Side-chain edits in a nanobody against an MPN domain-containing protein

The target was an MPN domain-containing protein from Candidatus Verstraetearchaeota.

Target sequence, possibly a single domain of the protein: MFKQVQISRDALEAFLEMCREMYPNENIMLIRGKIKGDKAVVSEFLIPPFSTYGKGFSGFSTHMIPFDLSIIGVAHSHPSGNASPSTEDLNYFYGRLMIIAGWPYAERDIRAYNSKGERLDITIL

Starting nanobody, numbered sequentially along the chain: QVQLQESGGGLVQAGGSLRLSCAASGSIFNILYMGWYRQAPGKQREFVAISFGRFPNYAGSVKGRFTISRDNAKNTVYLQMNSLEPEDTAVYYCNVLAQSGEYWGQGTQVTVSA

Nothing was measured at the bench; all structures and effects on binding were predicted by a model.

1. The first variant made the edit E102K in CDR3 of the binder, where the glutamate only grazed target P66. In the prediction, the change seemed to do nothing for binding, and the starting design remained the reference, the design on which further edits were built. The lysine brushed target M64 and I65, while binder L97 lost its packing on I65. Tolerance of a charge reversal suggested that this side chain contributed little in this pose.

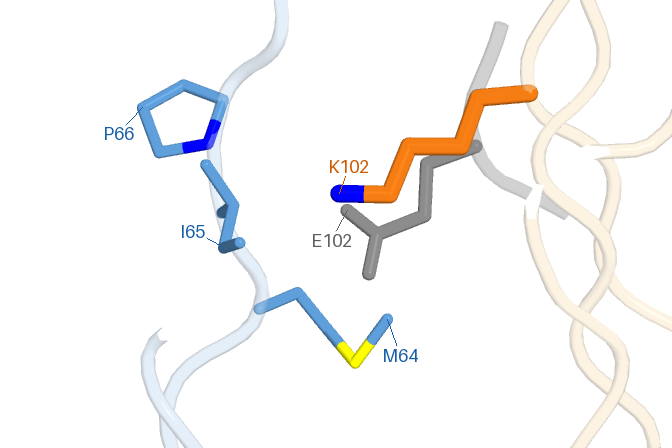
E102K, with the old side chain in gray, the new one in orange, and target M64, I65 and P66 in blue. Here and below, any dashes link polar atoms that lie close in one sampled model; some don't hold up in repeat predictions, and the text doesn't count them.

2. L32T replaced a CDR1 leucine that rested against target L30 and Y94. According to the prediction, the edit made the binder worse at holding the target, and it was dropped. No reliable pose emerged, so new contacts could not be assigned. Threonine is shorter and more polar than leucine, and probably covered this hydrophobic surface less well.

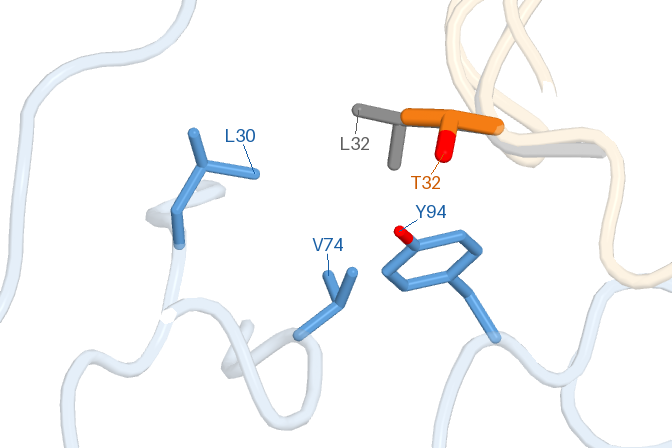
L32T laid onto the earlier design's pose, with target L30, V74 and Y94.

3. F52W enlarged a CDR2 ring that lay on target I28 and L30, both strand residues, and on P48 in a loop. Under this edit, predicted affinity moved downward, and the reference kept its phenylalanine. The variant could not be placed with confidence. The indole may have been too bulky for the space between strand and loop.

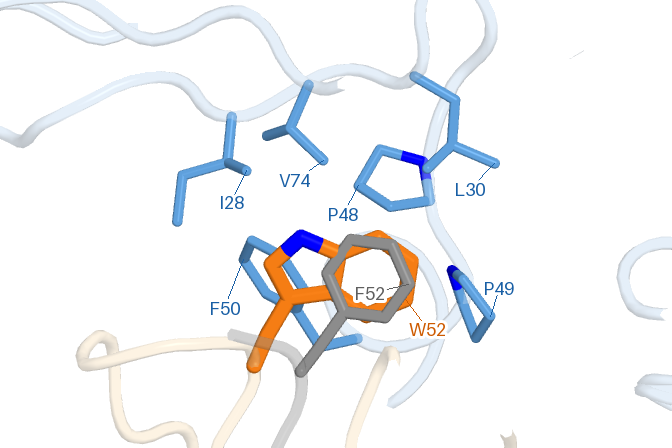
F52W beside target I28, L30, P48, P49, F50 and V74.

4. L32Y put an aromatic ring in place of the binder leucine that contacted target L30 and Y94. After the edit, the binder was predicted to hold the target more loosely than the reference did, so leucine stayed. The pose was too uncertain to interpret. Since both a smaller and a larger residue had fared worse, the site probably favored leucine's shape, its lack of a polar group, or both.

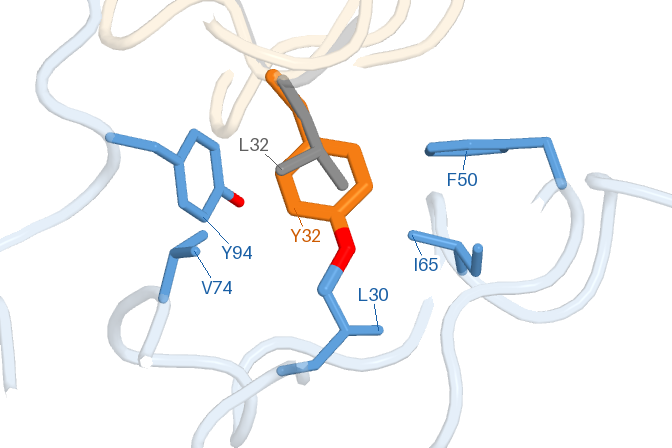
L32Y with target L30, F50, I65, V74 and Y94.

5. G53L and N57A came together in CDR2. Binder G53 had only skimmed target Y92, while N57 had hydrogen-bonded to the backbone of target F50. The pair seemed to help predicted binding, and this variant became the reference. In a shifted pose, L53 packed against target V74 and Y92, A57 kept a faint contact with target F50, and binder F55 left target H76. New hydrophobic burial plausibly outweighed the lost hydrogen bond, although neither edit was tested alone.

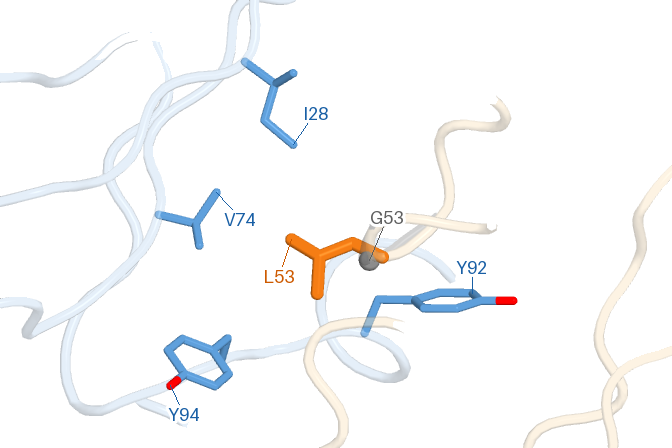
G53L among target I28, V74, Y92 and Y94.

6. L32I was combined with Y58W in CDR2. In the reference, binder L32 now leaned on target Y94, and Y58 lightly touched target F57. The model judged the variant worse at holding the target, and neither edit was kept. I32 still met target Y94 and W58 formed a backbone-to-backbone hydrogen bond with target F57, but binder N30 lost its bond to the backbone of target G95. The β-branched isoleucine may have disturbed CDR1, though the tryptophan could also have been responsible.

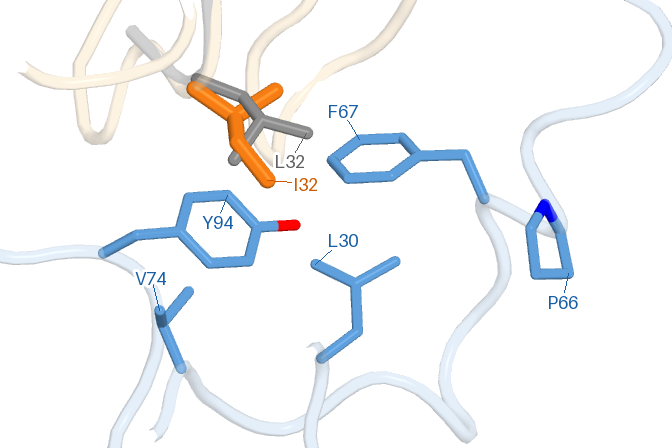
L32I near target L30, P66, F67, V74 and Y94.

7. N30Y and L53S altered CDR1 and CDR2 at once. Binder N30 had lain against target Y94 and bonded to the G95 backbone, and binder L53 had covered target V74 and Y92. Under these edits, computed affinity fell, and both were discarded. Y30 retained the Y94 contact without the hydrogen bond, S53 merely grazed target I28 and Y92, and binder F55 regained target H76. Either the missing bond or the reduced hydrophobic packing could have explained the decline.

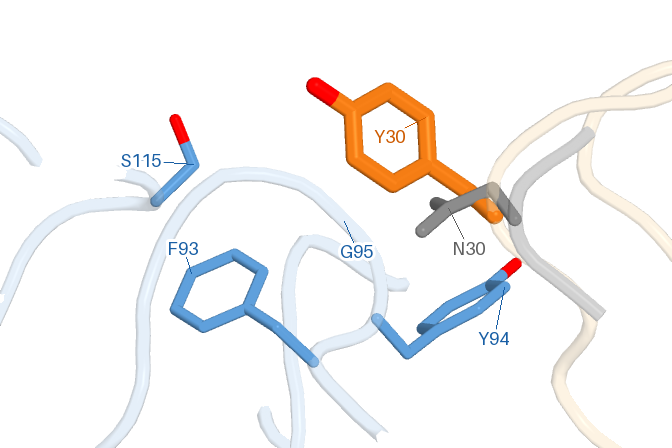
N30Y with target F93, Y94, G95 and S115.

8. L32F exchanged the binder leucine on target Y94 for a nonpolar ring. After the edit, the modelled hold was looser than that of the reference, which stayed unchanged. No dependable pose was obtained. Because phenylalanine lacks tyrosine's hydroxyl and was also disfavored, polarity alone seemed an insufficient explanation at position 32, and shape probably mattered too.

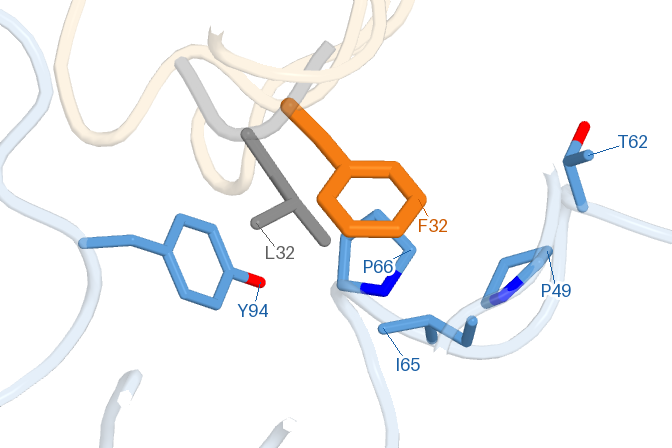
L32F alongside target P49, T62, I65, P66 and Y94.

9. L97G removed a CDR3 side chain that sat against target I65, in a helix. The change appeared to help binding in the model, and the variant became the reference. G97 made only a glancing contact with target P66, but binder Y33 in CDR1 now packed against that proline. Removing the leucine may have let the helix settle against Y33. A side chain can touch the target and still stand in the way of a better arrangement.

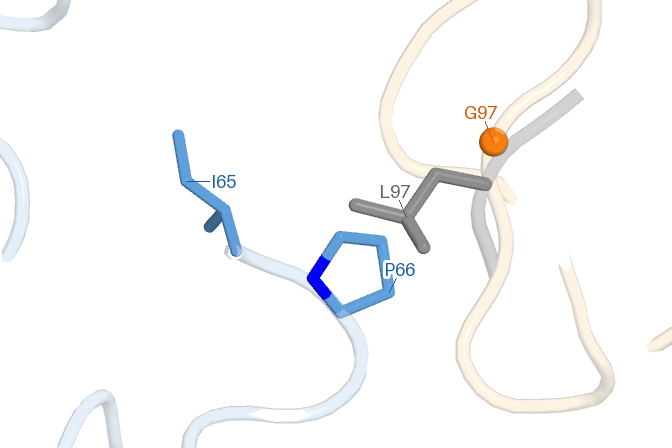
L97G next to target I65 and P66.

10. F55V shortened a CDR2 residue whose ring lay against target E26 and I28. According to the prediction, it made the binder better at holding the target, and it was carried into the reference. V55 only brushed target I28 and F50, so its contacts did not explain the gain. One possibility was that the ring had crowded target E26, a salt-bridge partner of binder R54.

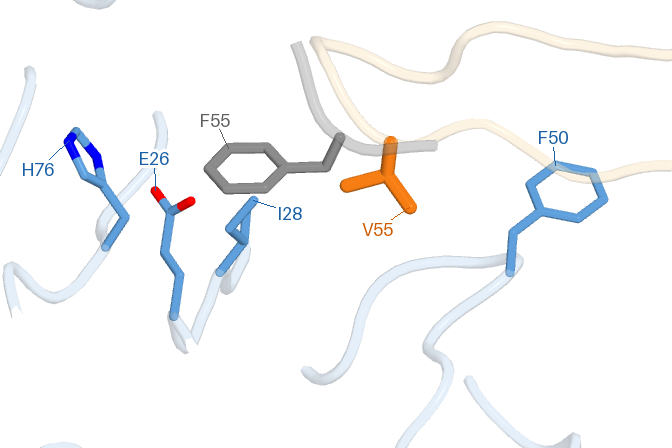
F55V with target E26, I28, F50 and H76.

11. L53M replaced the CDR2 leucine, which by now rested on target V74. Under this edit, expected affinity moved downward, and leucine was retained. Methionine reached target Y92 and Y94 as well as V74, so wider contact did not mean better predicted binding. Its flexible, unbranched chain may have cost more to immobilize, or fitted less snugly.

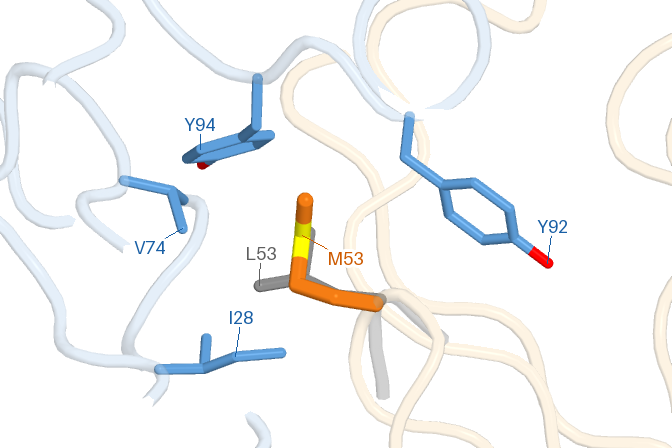
L53M amid target I28, V74, Y92 and Y94.

12. A98I added bulk in CDR3, where the alanine scarcely reached target P66. After the edit, the binder was predicted to hold on far more loosely than the reference, and the variant was set aside. I98 only skimmed target F67 and Y94, and the pose moved. Binder Y33 exchanged target H63 for I65, binder F52 lost target T62, and binder Q99 lost target Y94. Binder F47 and R54 gained packing on target F57 and E88, respectively. The larger residue probably pushed the binder into a less favorable seating.

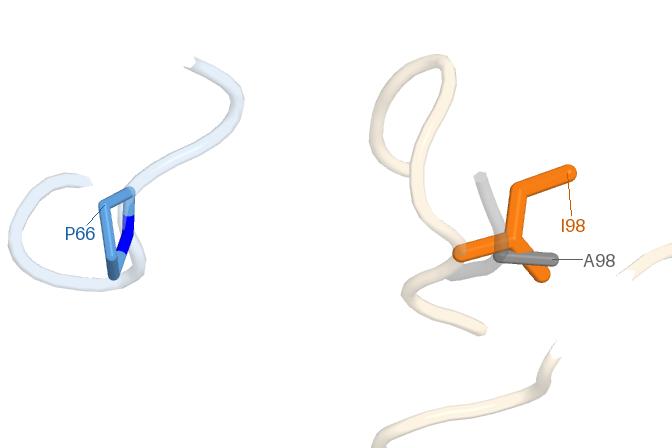
A98I beside target P66.

13. F52Y added a hydroxyl to the CDR2 ring, now surrounded by target L30, P48, P49, F50, T62 and I65. The change seemed to hurt predicted binding greatly and was not kept. Y52 held the loop contacts and I65 but lost L30 and T62, while binder Y33 stopped packing against target H63. This largely nonpolar pocket probably had little room for a hydroxyl, a group that is also costly to bury without a partner.

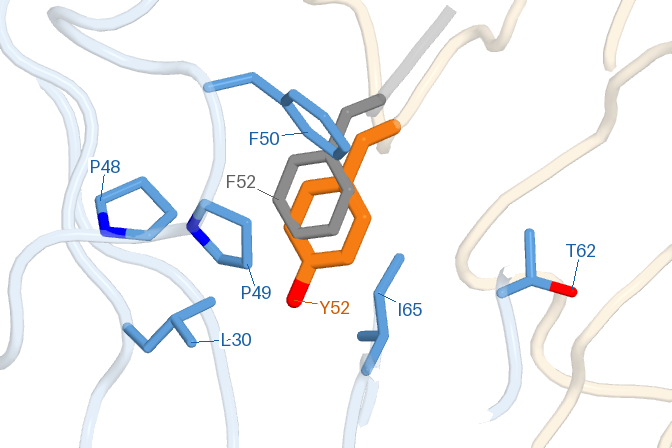
F52Y among target L30, P48, P49, F50, T62 and I65.

14. N95S shortened a CDR3 residue that made only light contact with target H63. The prediction made this binder far worse at holding the target, so asparagine stayed. S95 grazed target T62 in an altered pose. Binder L32 came off target I65 and P66, binder Y33 moved from target H63 to I65 and F67, and framework Y37 picked up target T62. The asparagine may have mattered by supporting the binder's loops, despite its slight direct contact.

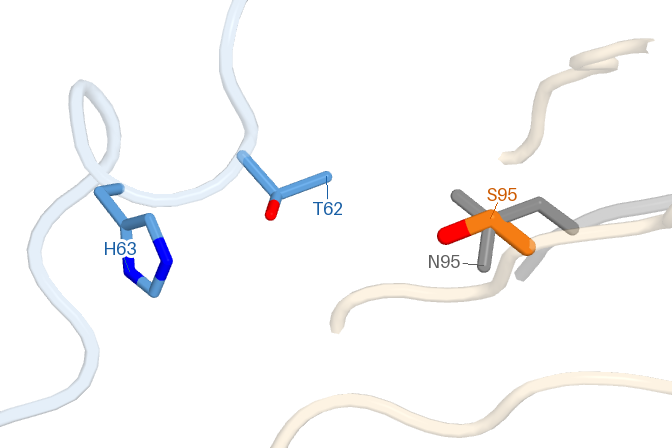
N95S with target T62 and H63.

15. G101R introduced a long, charged side chain at a CDR3 glycine that just brushed target F67. Under the edit, modelled affinity dropped steeply, and the reference stood. The arginine found no stable partner on the target, and the binder shifted. Binder L32 lost target I65 and P66, binder Y33 traded target T62 for I65, and binder Y37 and F47 gained target T62 and F57, respectively. Glycine may have allowed a loop conformation that arginine could not easily adopt.

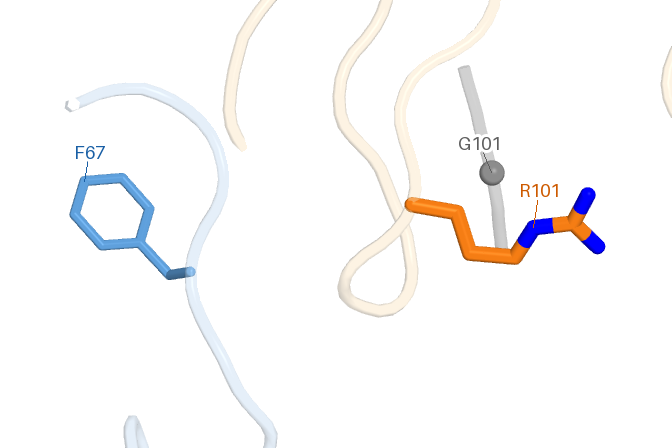
G101R near target F67.

16. F52W was made on the current reference, where the phenylalanine contacted target L30, P48, P49, F50, T62 and I65. After the edit, the predicted hold was far looser than the reference's, and the variant was rejected. W52 reached target I28 and kept L30, P48 and F50, but gave up P49, T62 and I65. Binder N30 also lost its hydrogen bond to target G95. The larger ring apparently could not sit where phenylalanine did, consistent with the result for tryptophan in the starting design.

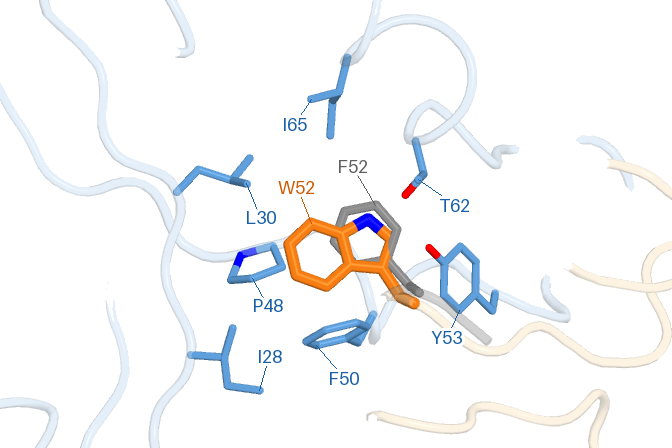
F52W with target I28, L30, P48, F50, Y53, T62 and I65.

17. F52G and Q99K were made together. The first removed the binder's ring from the pocket lined by target L30, P48 to F50, T62 and I65; the second replaced a CDR3 glutamine lying on target Y94. The pair seemed to hurt computed binding severely, and neither edit was retained. The model gave no trustworthy pose. An emptied pocket was a likely cause, but a contribution from the lysine could not be separated out.

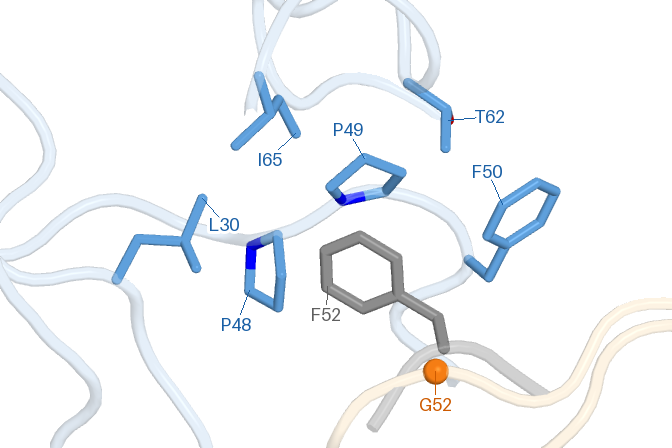
F52G laid onto the earlier design's pose, with target L30, P48, P49, F50, T62 and I65.

18. L32R placed a charge where the CDR1 leucine nestled against target I65, P66 and Y94. According to the prediction, the binder became far worse at holding the target, and leucine was kept. The pose was uncertain, leaving the arginine's contacts unknown. Its length and the cost of stripping water from its charge probably both suited this hydrophobic site poorly.

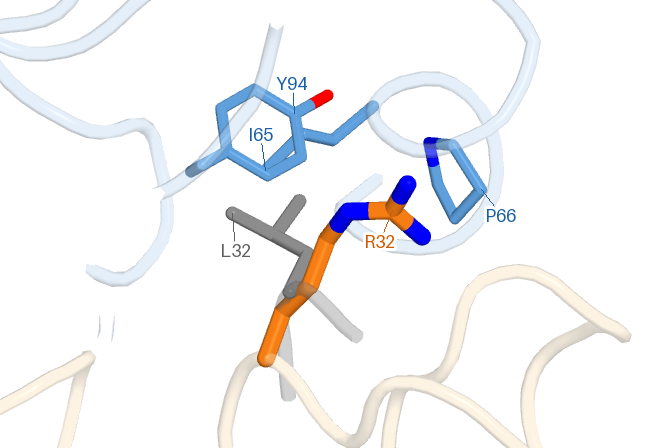
L32R beside target I65, P66 and Y94.

The best design overall was variant 10, which carried G53L, F55V, N57A and L97G. It was predicted to bind far better than the starting nanobody, and its interface was modelled with moderate confidence.

Final sequence: QVQLQESGGGLVQAGGSLRLSCAASGSIFNILYMGWYRQAPGKQREFVAISFLRVPAYAGSVKGRFTISRDNAKNTVYLQMNSLEPEDTAVYYCNVGAQSGEYWGQGTQVTVSA

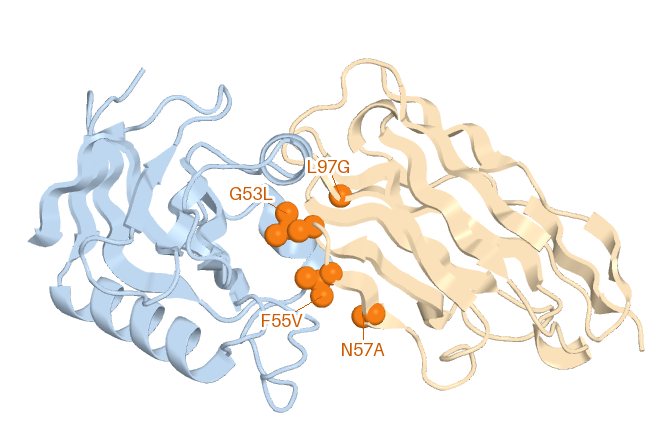
The whole final complex, with the target in pale blue, the binder in pale orange, and side chains that differ from the start as orange spheres.

For this target, the predictions favored a hydrophobic center with closely matched shapes. Binder position 52 did best as phenylalanine, between target L30, the P48 to F50 loop, and helix residues T62 and I65. Position 32 did best as leucine, against target I65, P66 and Y94. Leucine was also preferred at binder position 53, on target V74; it arrived together with A57, which in the final model joined binder I50 against target F50.

Polar contacts surrounded this center. Binder R54 formed salt bridges with target E26 and D89, and binder N30 and N72 bonded to the backbones of target G95 and N91, respectively. Binder Y33, Y37 and E102 hydrogen-bonded to target H63, while binder R70 lay on target Y92 and binder Q99 on target Y94. Support for these side chains came mainly from the modelled structure, since only E102 was edited alone, with no clear effect in an earlier pose.

Elsewhere the predictions favored small residues: valine at binder position 55, glycine at 97 and 101, and alanine at 98. Asparagine at 95, however, was better left unshortened. The changes they disfavored were a larger or hydroxylated ring at 52, an aromatic, polar or charged residue at 32, methionine at 53, and added bulk in CDR3 where it faced target I65 to F67.